Biochemist: A tryptophan set between a proline and a glycine marks a loop at this site, on a FeoA-like domain protein from unclassified Lachnospiraceae. The binder is a nanobody.

Target: MEEMGKKTVSLDRLKPGEKGWIKELLLEERTGRKLEDMGFQRGRPVECAYQSPWGDPAAYYVMGALVAIRRGEAGRIQVEIESGMENGVK

Starting nanobody: QVQLVETGGGSVQAGDSLTLSCAASERISSFLWMGWYRQVPGKEREPVAALSIGANDINYADSVEGRFTISRDNAKNTMYLRMSSLKPEDTAVYYCAAAYVDSSGGIYEYWGQGTQVTVSS

In silico complex, binder last:
């Protein structure tokens, strides 16, 4: 079975319109729990909706809500995206 | 619907200081971020300074760091850019900008009309 087909990047690397699935939060416990309560949980889909200047903060859709995340925190959230596929649907 | 109005521009000599103000028609605490861009004729607008609302984080362009200071007064719904040690290269139209998130999750960017800053050598 192939173990490839997905790539892990930090959430702050998603550009507006790009999507992925939450893999892991590498944040200290208090901050991690707050984000999990907002929907940033393993296996959940996430989409970058908007980036302010310098990418800090950026806003993400998760669980049907828009959540603003600071770049330092987004950089500690791992997200799986499909690798080797461009997207080519359009 | 959100209005941003810049004031404080003008002509000064190199080494002088100016403070720009941006009055907002909505509470600043409602914005995702608020900040300043500038534009020299024939070039793209470039970000100068931005305040991330809620976190109070501030970012500056490298060319202005240490000389410019962004601040805000929530009671007056006004953001400021204090520009010190001005250089002829700072000559531009300065725009206040902000992004607002409404209750339905829509994201809107607003821009002021701009204020000219001219620095003579």
């Amino acid at each position: 079975m192939e173990e490839m087909g997905k790539k892990t990047v930090s959430l702050d690397r998603l550009k507006p319109g790009e999507k992925g699935w939450i893999k892991e939060l590498l944040l200290e416990e208090r901050t991690g729990r707050k984000l999990e309560d907002m929907g940033f949980q393993r296996g959940r889909p996430v989409e970058c909706a908007y980036q302010s200047p310098w990418g800090d903060p950026a806003a993400y859709y998760v669980m049907g809500a828009l959540v603003a995340i600071r770049r330092g925190e987004a950089g500690r959230i791992q997200v799986e995206i499909e690798s080797g596929m461009e997207n080519g649907v359009k | 619907q959100v209005q941003l109005v810049e004031t404080g521009g003008g002509s000064v000599q190199a080494g002088d200081s100016l403070t720009l103000s941006c009055a907002a028609s909505e509470r600043i605490s409602s914005f995702l971020w608020m900040g300043w861009y500038r534009q020299v004729p024939g070039k793209e607008r470039e970000p100068v300074a931005a305040l991330s609302i809620g976190a109070n984080d501030i970012n500056y362009a490298d060319s202005v760091e240490g000389r410019f200071t962004i601040s805000r007064d929530n009671a007056k719904n006004t953001m400021y850019l204090r520009m010190s040690s001005l250089k002829p290269e700072d000559t531009a139209v300065y725009y206040c900008a902000a992004a607002y998130v409404d209750s339905s999750g829509g994201i809107y960017e607003y821009w002021g009309q701009g204020t000219q800053v001219t620095v003579s050598s």

How should I read what follows?

Structural biologist: Every structure and binding effect here is computed, and none is measured. Numbering is sequential along each chain, not an antibody scheme. We compare each mutant with the parent sequence, meaning the best design so far.

Biochemist: In CDR2, G54 has no steady contact and A55 rests on target R70. Would G54->A/A55->D be predicted to mature affinity?

Structural biologist: Yes, and this becomes the parent sequence. A54 still has no steady partner and D55 only grazes R70, but binder D57 now packs against that arginine. Added negative charge nearby may help, though neither substitution is isolated.

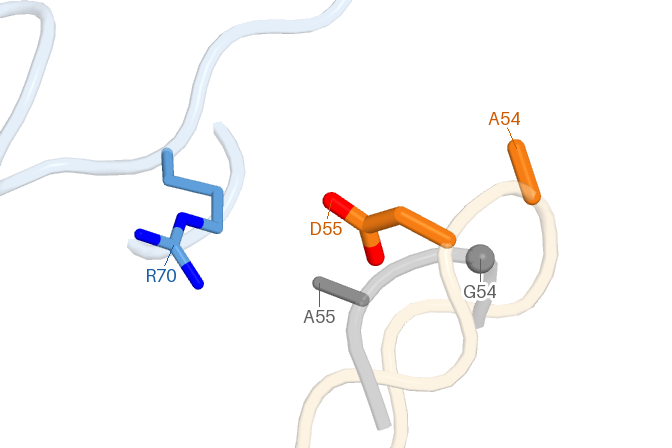
G54->A/A55->D near target R70, with old side chains gray, new ones orange and target residues blue. Dashes in these pictures mark polar contacts in a single prediction; a bond that most other predictions lack is treated as absent in the text.

Biochemist: In CDR3, A99 touches target Y50, and I107 touches A49 and Y50. Tell me plainly whether A99->L/I107->T should help or harm.

Structural biologist: It is predicted to harm badly, with no reliable binding mode. Leucine may crowd the tyrosine, or threonine may cover it too little.

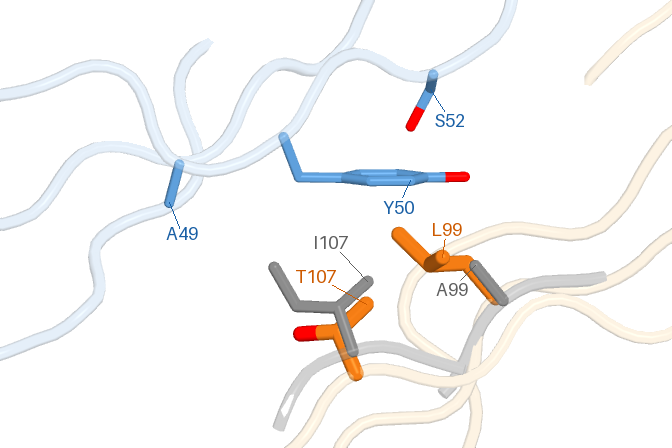
A99->L/I107->T overlaid on the parent pose, with target A49, Y50 and S52.

Biochemist: CDR1's L32 lies against target Y50 and P57. What is the expected outcome of L32->Y?

Structural biologist: Probably diminished binding. The pose is uncertain, but the larger ring may not fit between those residues.

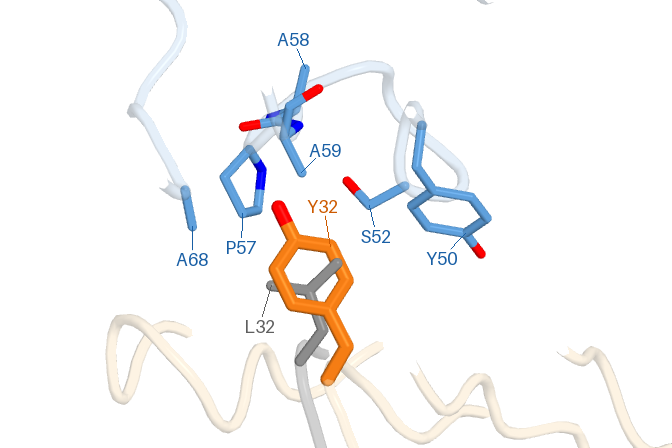
L32->Y with target Y50, P57 and neighbors.

Biochemist: The binder's S52, in CDR2, contacts target P57. Would S52->M count as affinity-maturing?

Structural biologist: No, predicted affinity erodes. No dependable pose emerges, so the contacts offer no explanation.

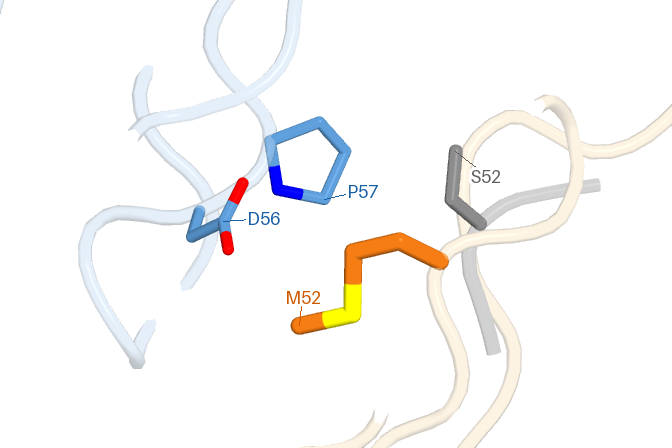
S52->M with target D56 and P57.

Biochemist: Back to A99, against target Y50. Does A99->P help or harm?

Structural biologist: It harms predicted binding severely, leaving no trustworthy pose. Proline removes a backbone NH and could distort the base of CDR3.

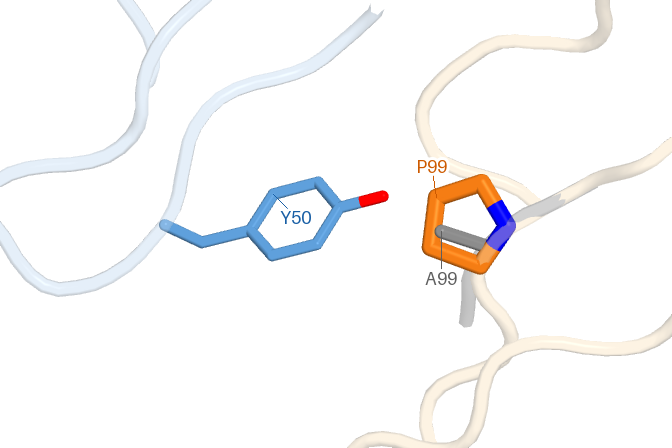
A99->P overlaid on the parent pose, with target Y50.

Biochemist: What do you expect from L32->Q, replacing the leucine on target Y50 and P57?

Structural biologist: Probably much weaker binding. The placement is unreliable, but a polar amide is presumably a poor partner for those two rings.

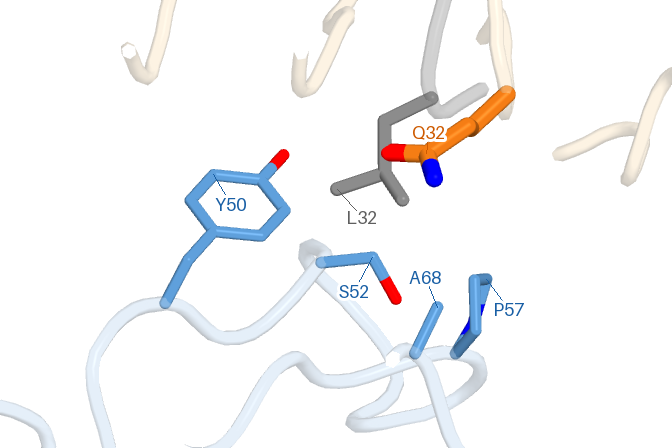
L32->Q with target Y50, S52, P57 and A68.

Biochemist: CDR3's E109 packs against target Y50 and hydrogen-bonds to it. Would E109->P mature affinity?

Structural biologist: No, modelled affinity falls sharply, and the complex is poorly defined. Proline's side chain cannot make that bond, and it may also bend the loop.

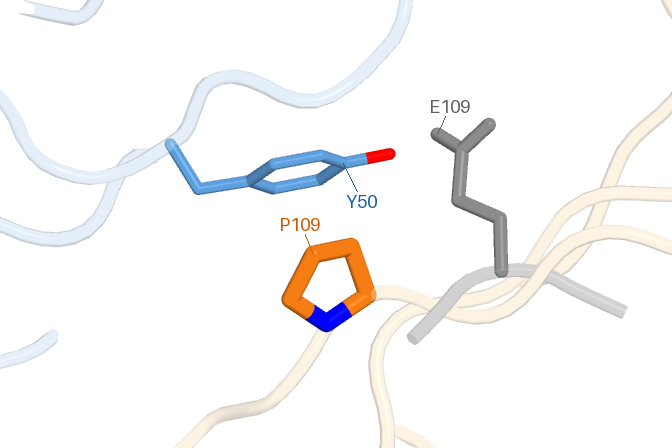
E109->P with target Y50.

Biochemist: I107 covers target A49 and Y50, while E109 bonds to Y50. Plainly, does I107->L/E109->D help or harm?

Structural biologist: The prediction is harm, without a convincing pose. Both substitutions are conservative, so exact shape or reach may matter here.

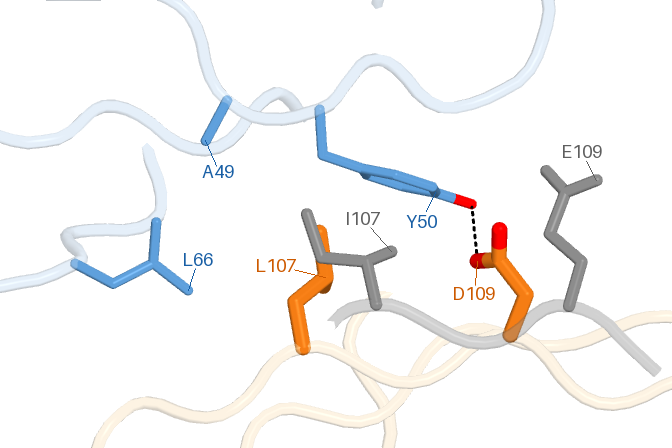
I107->L/E109->D with target A49, Y50 and L66.

Biochemist: CDR1's W33 lies on target Y50, S52 and P53, and like E109 it hydrogen-bonds to Y50. What is expected of W33->F/E109->Y?

Structural biologist: Probably greatly diminished binding, with no clear docking arrangement. Replacing both of the tyrosine's hydrogen-bond partners is a plausible cause.

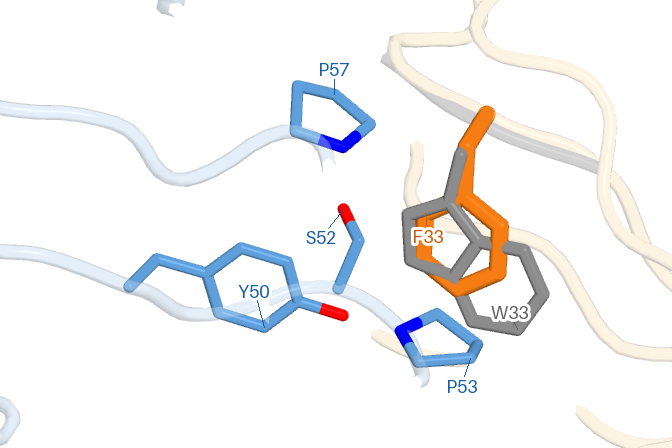
W33->F overlaid on the parent pose, with target Y50, S52, P53 and P57.

Biochemist: G105 in CDR3 just brushes target Y61. Would G105->K be considered affinity-maturing?

Structural biologist: Yes, predicted affinity rises substantially, and this is the new parent sequence. K105 itself has no steady contact. However, binder S103 gains a backbone-to-backbone hydrogen bond with target L66, while binder D57 stops packing on R70. Replacing a flexible glycine may settle CDR3 against the target's strand.

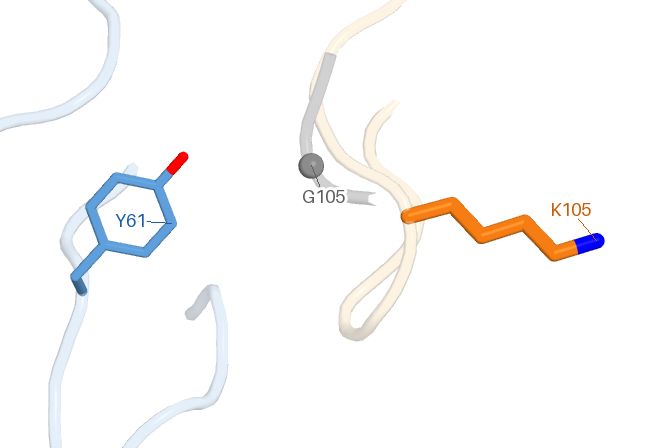
G105->K with target Y61.

Biochemist: In this parent, binder S52 only skims target D56 and P57. Does S52->M help or harm here?

Structural biologist: Neither, really, by prediction, so serine stays. Methionine packs on P57, and binder D57 no longer sits near the like-charged target D56, yet there is no net gain. The earlier penalty apparently depended on the parent sequence.

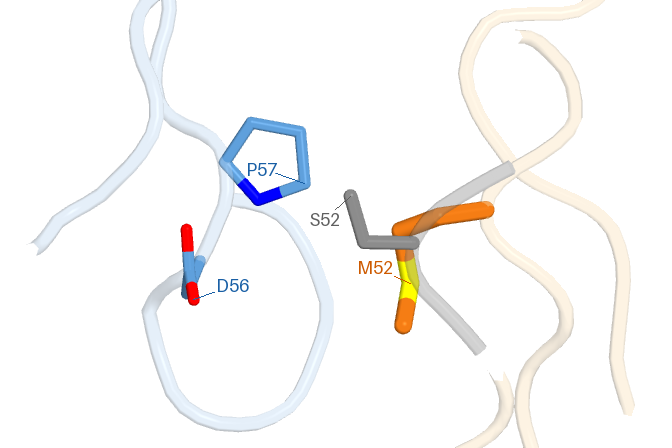
S52->M with target D56 and P57.

Biochemist: What is the expected outcome of W33->M, given the tryptophan's bond to target Y50 and its packing on Y50, S52 and P53?

Structural biologist: Probably far weaker binding. Methionine keeps Y50 and P53 but loses S52 and the hydrogen bond. Binder P47 picks up P53, but the bonds from E109 to Y50 and S103 to L66 disappear. The indole seems to hold the surrounding interface in register.

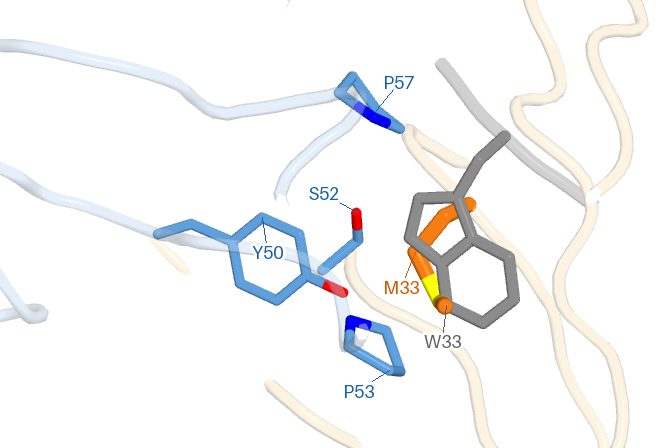
W33->M with target Y50, S52, P53 and P57.

Biochemist: The binder's A50, in CDR2, sits against target P53 and W54. Would A50->Q mature affinity?

Structural biologist: No, computed affinity drops. Glutamine keeps W54 and hydrogen-bonds to target S52 and the D56 backbone, but gives up P53. Those bonds probably don't repay the cost of stripping water from an amide and losing a snug fit.

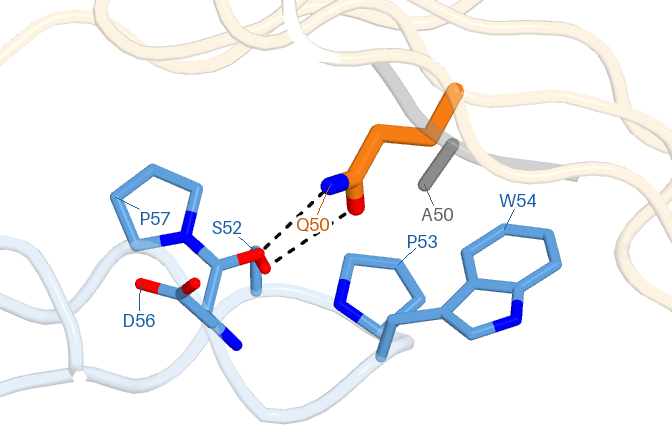
A50->Q with target S52, P53, W54, D56 and P57.

Biochemist: L32 touches target Y50 and P57, and S103 bonds to the L66 backbone. Is L32->V/S103->Q help or harm?

Structural biologist: Neither in the predictions, so the parent sequence stands. Valine retains only P57, binder P47 gains P53, and Q103 keeps the bond, which needs no particular side chain. A smaller aliphatic residue seems tolerable at 32, at least in this pairing.

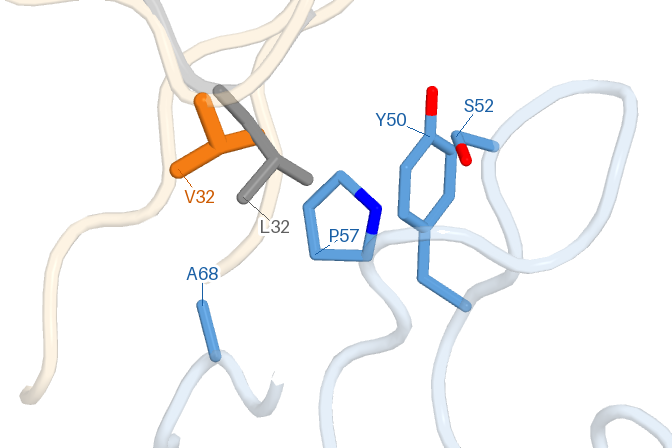
L32->V with target Y50, S52, P57 and A68.

Biochemist: A99 packs on target Y50, and E109 also bonds to it. What should A99->S/E109->D do?

Structural biologist: Probably diminish binding. S99 keeps the packing and adds a hydrogen bond to Y50, but D109 hardly reaches the tyrosine. The new bond may not make up for the one glutamate's extra length allowed.

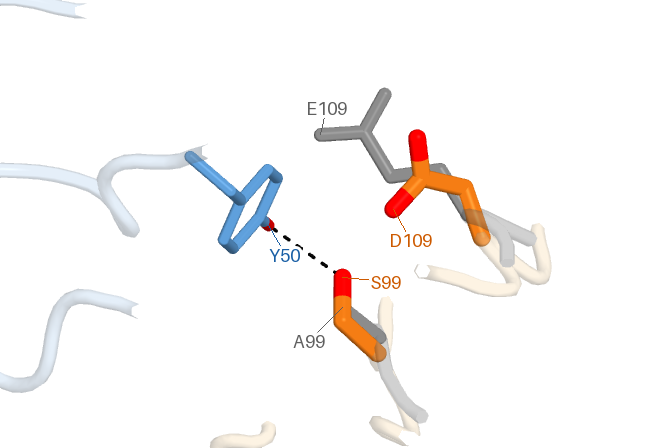
A99->S/E109->D with target Y50.

Biochemist: With K105 present and A99 still against target Y50, would A99->P be affinity-maturing?

Structural biologist: No, predicted affinity again collapses, and no credible pose appears. Proline seems to suit this backbone poorly in either parent.

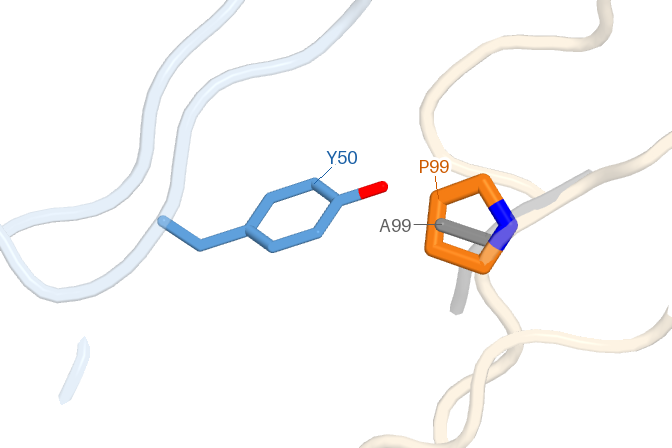
A99->P overlaid on the parent pose, with target Y50.

Biochemist: Take A99, on target Y50, with S103, bonded to target L66. Does A99->L/S103->G help or harm?

Structural biologist: It is predicted to harm greatly. L99 still touches Y50 and G103 keeps the backbone bond, but binder L32 shifts from Y50 to A68, E109 loses its bond to Y50, and binder A50 cedes P53 to P47. Leucine may wedge the interface apart, although glycine could also loosen the loop.

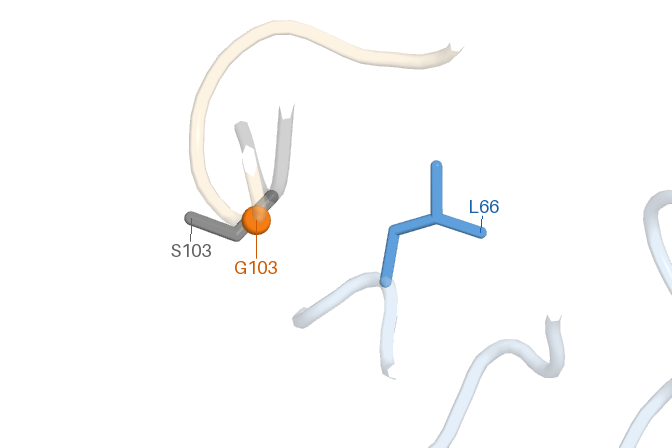
S103->G with target L66.

Biochemist: In the current parent, binder D55 packs on target R70 and forms a salt bridge with it. What is the expected outcome of D55->F?

Structural biologist: Probably improved binding, and it becomes the parent sequence. F55 packs on target P57, A68, I69 and R70, and its backbone hydrogen-bonds to R70. Covering that largely nonpolar patch seems to outweigh losing both D55's salt bridge and S103's bond to L66.

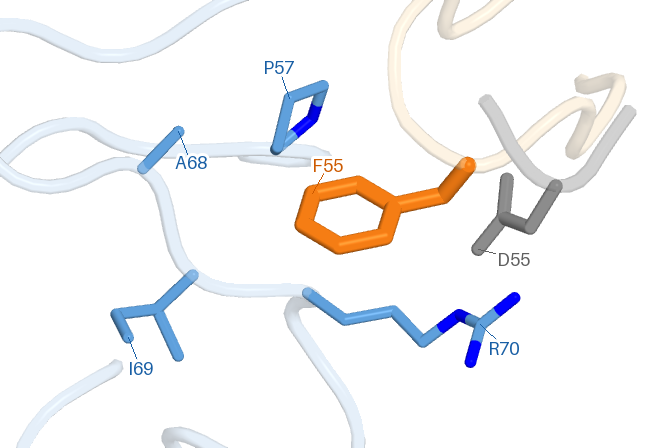
D55->F with target P57, A68, I69 and R70.

Biochemist: L32 contacts target Y50 and P57, and I107 spans A49, Y50 and L66. Would L32->I/I107->T mature affinity?

Structural biologist: No, modelled affinity erodes steeply. I32 keeps both contacts and binder P47 gains P53, but T107 holds only Y50. Losing A49 and L66 makes threonine the likelier culprit, though it is never tested alone.

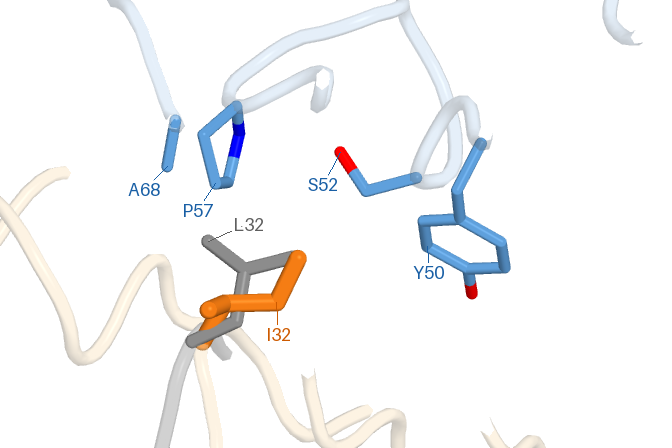
L32->I with target Y50, S52, P57 and A68.

Biochemist: Which design comes out best overall?

Structural biologist: The one carrying G54->A/A55->F/G105->K. It is predicted to bind far better than the start, with moderate confidence in the interface.

Final nanobody: QVQLVETGGGSVQAGDSLTLSCAASERISSFLWMGWYRQVPGKEREPVAALSIAFNDINYADSVEGRFTISRDNAKNTMYLRMSSLKPEDTAVYYCAAAYVDSSKGIYEYWGQGTQVTVSS

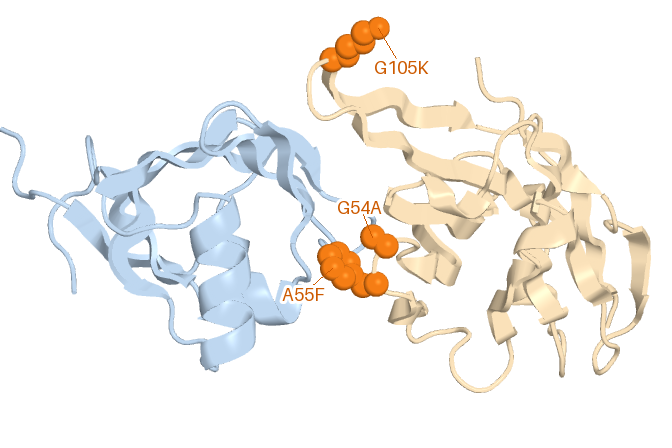
The final complex, with the target pale blue, the binder pale orange and side chains that differ from the start as orange spheres.

Biochemist: So what does this target want from a binder?

Structural biologist: The predictions favor enclosing target Y50, with hydrogen bonds from binder W33 and E109, a small alanine at 99, and aliphatic side chains at 32 and 107. I107 also covers target A49 and, with V101, L66. The target's P53 and W54 lie against a small binder A50, flanked by framework Y37, P47 and N59, which also bonds to target D56.

The models prefer phenylalanine to aspartate at binder 55, over target P57, A68, I69 and R70, with binder D57 supplying a salt bridge to R70. They also prefer lysine to glycine at 105, perhaps for loop shape.

They disfavor proline at 99 or 109, tyrosine or glutamine at 32, glutamine at 50, and replacing W33. Leucine at 99, threonine at 107 and aspartate at 109 are suspect too, though seen only in paired substitutions.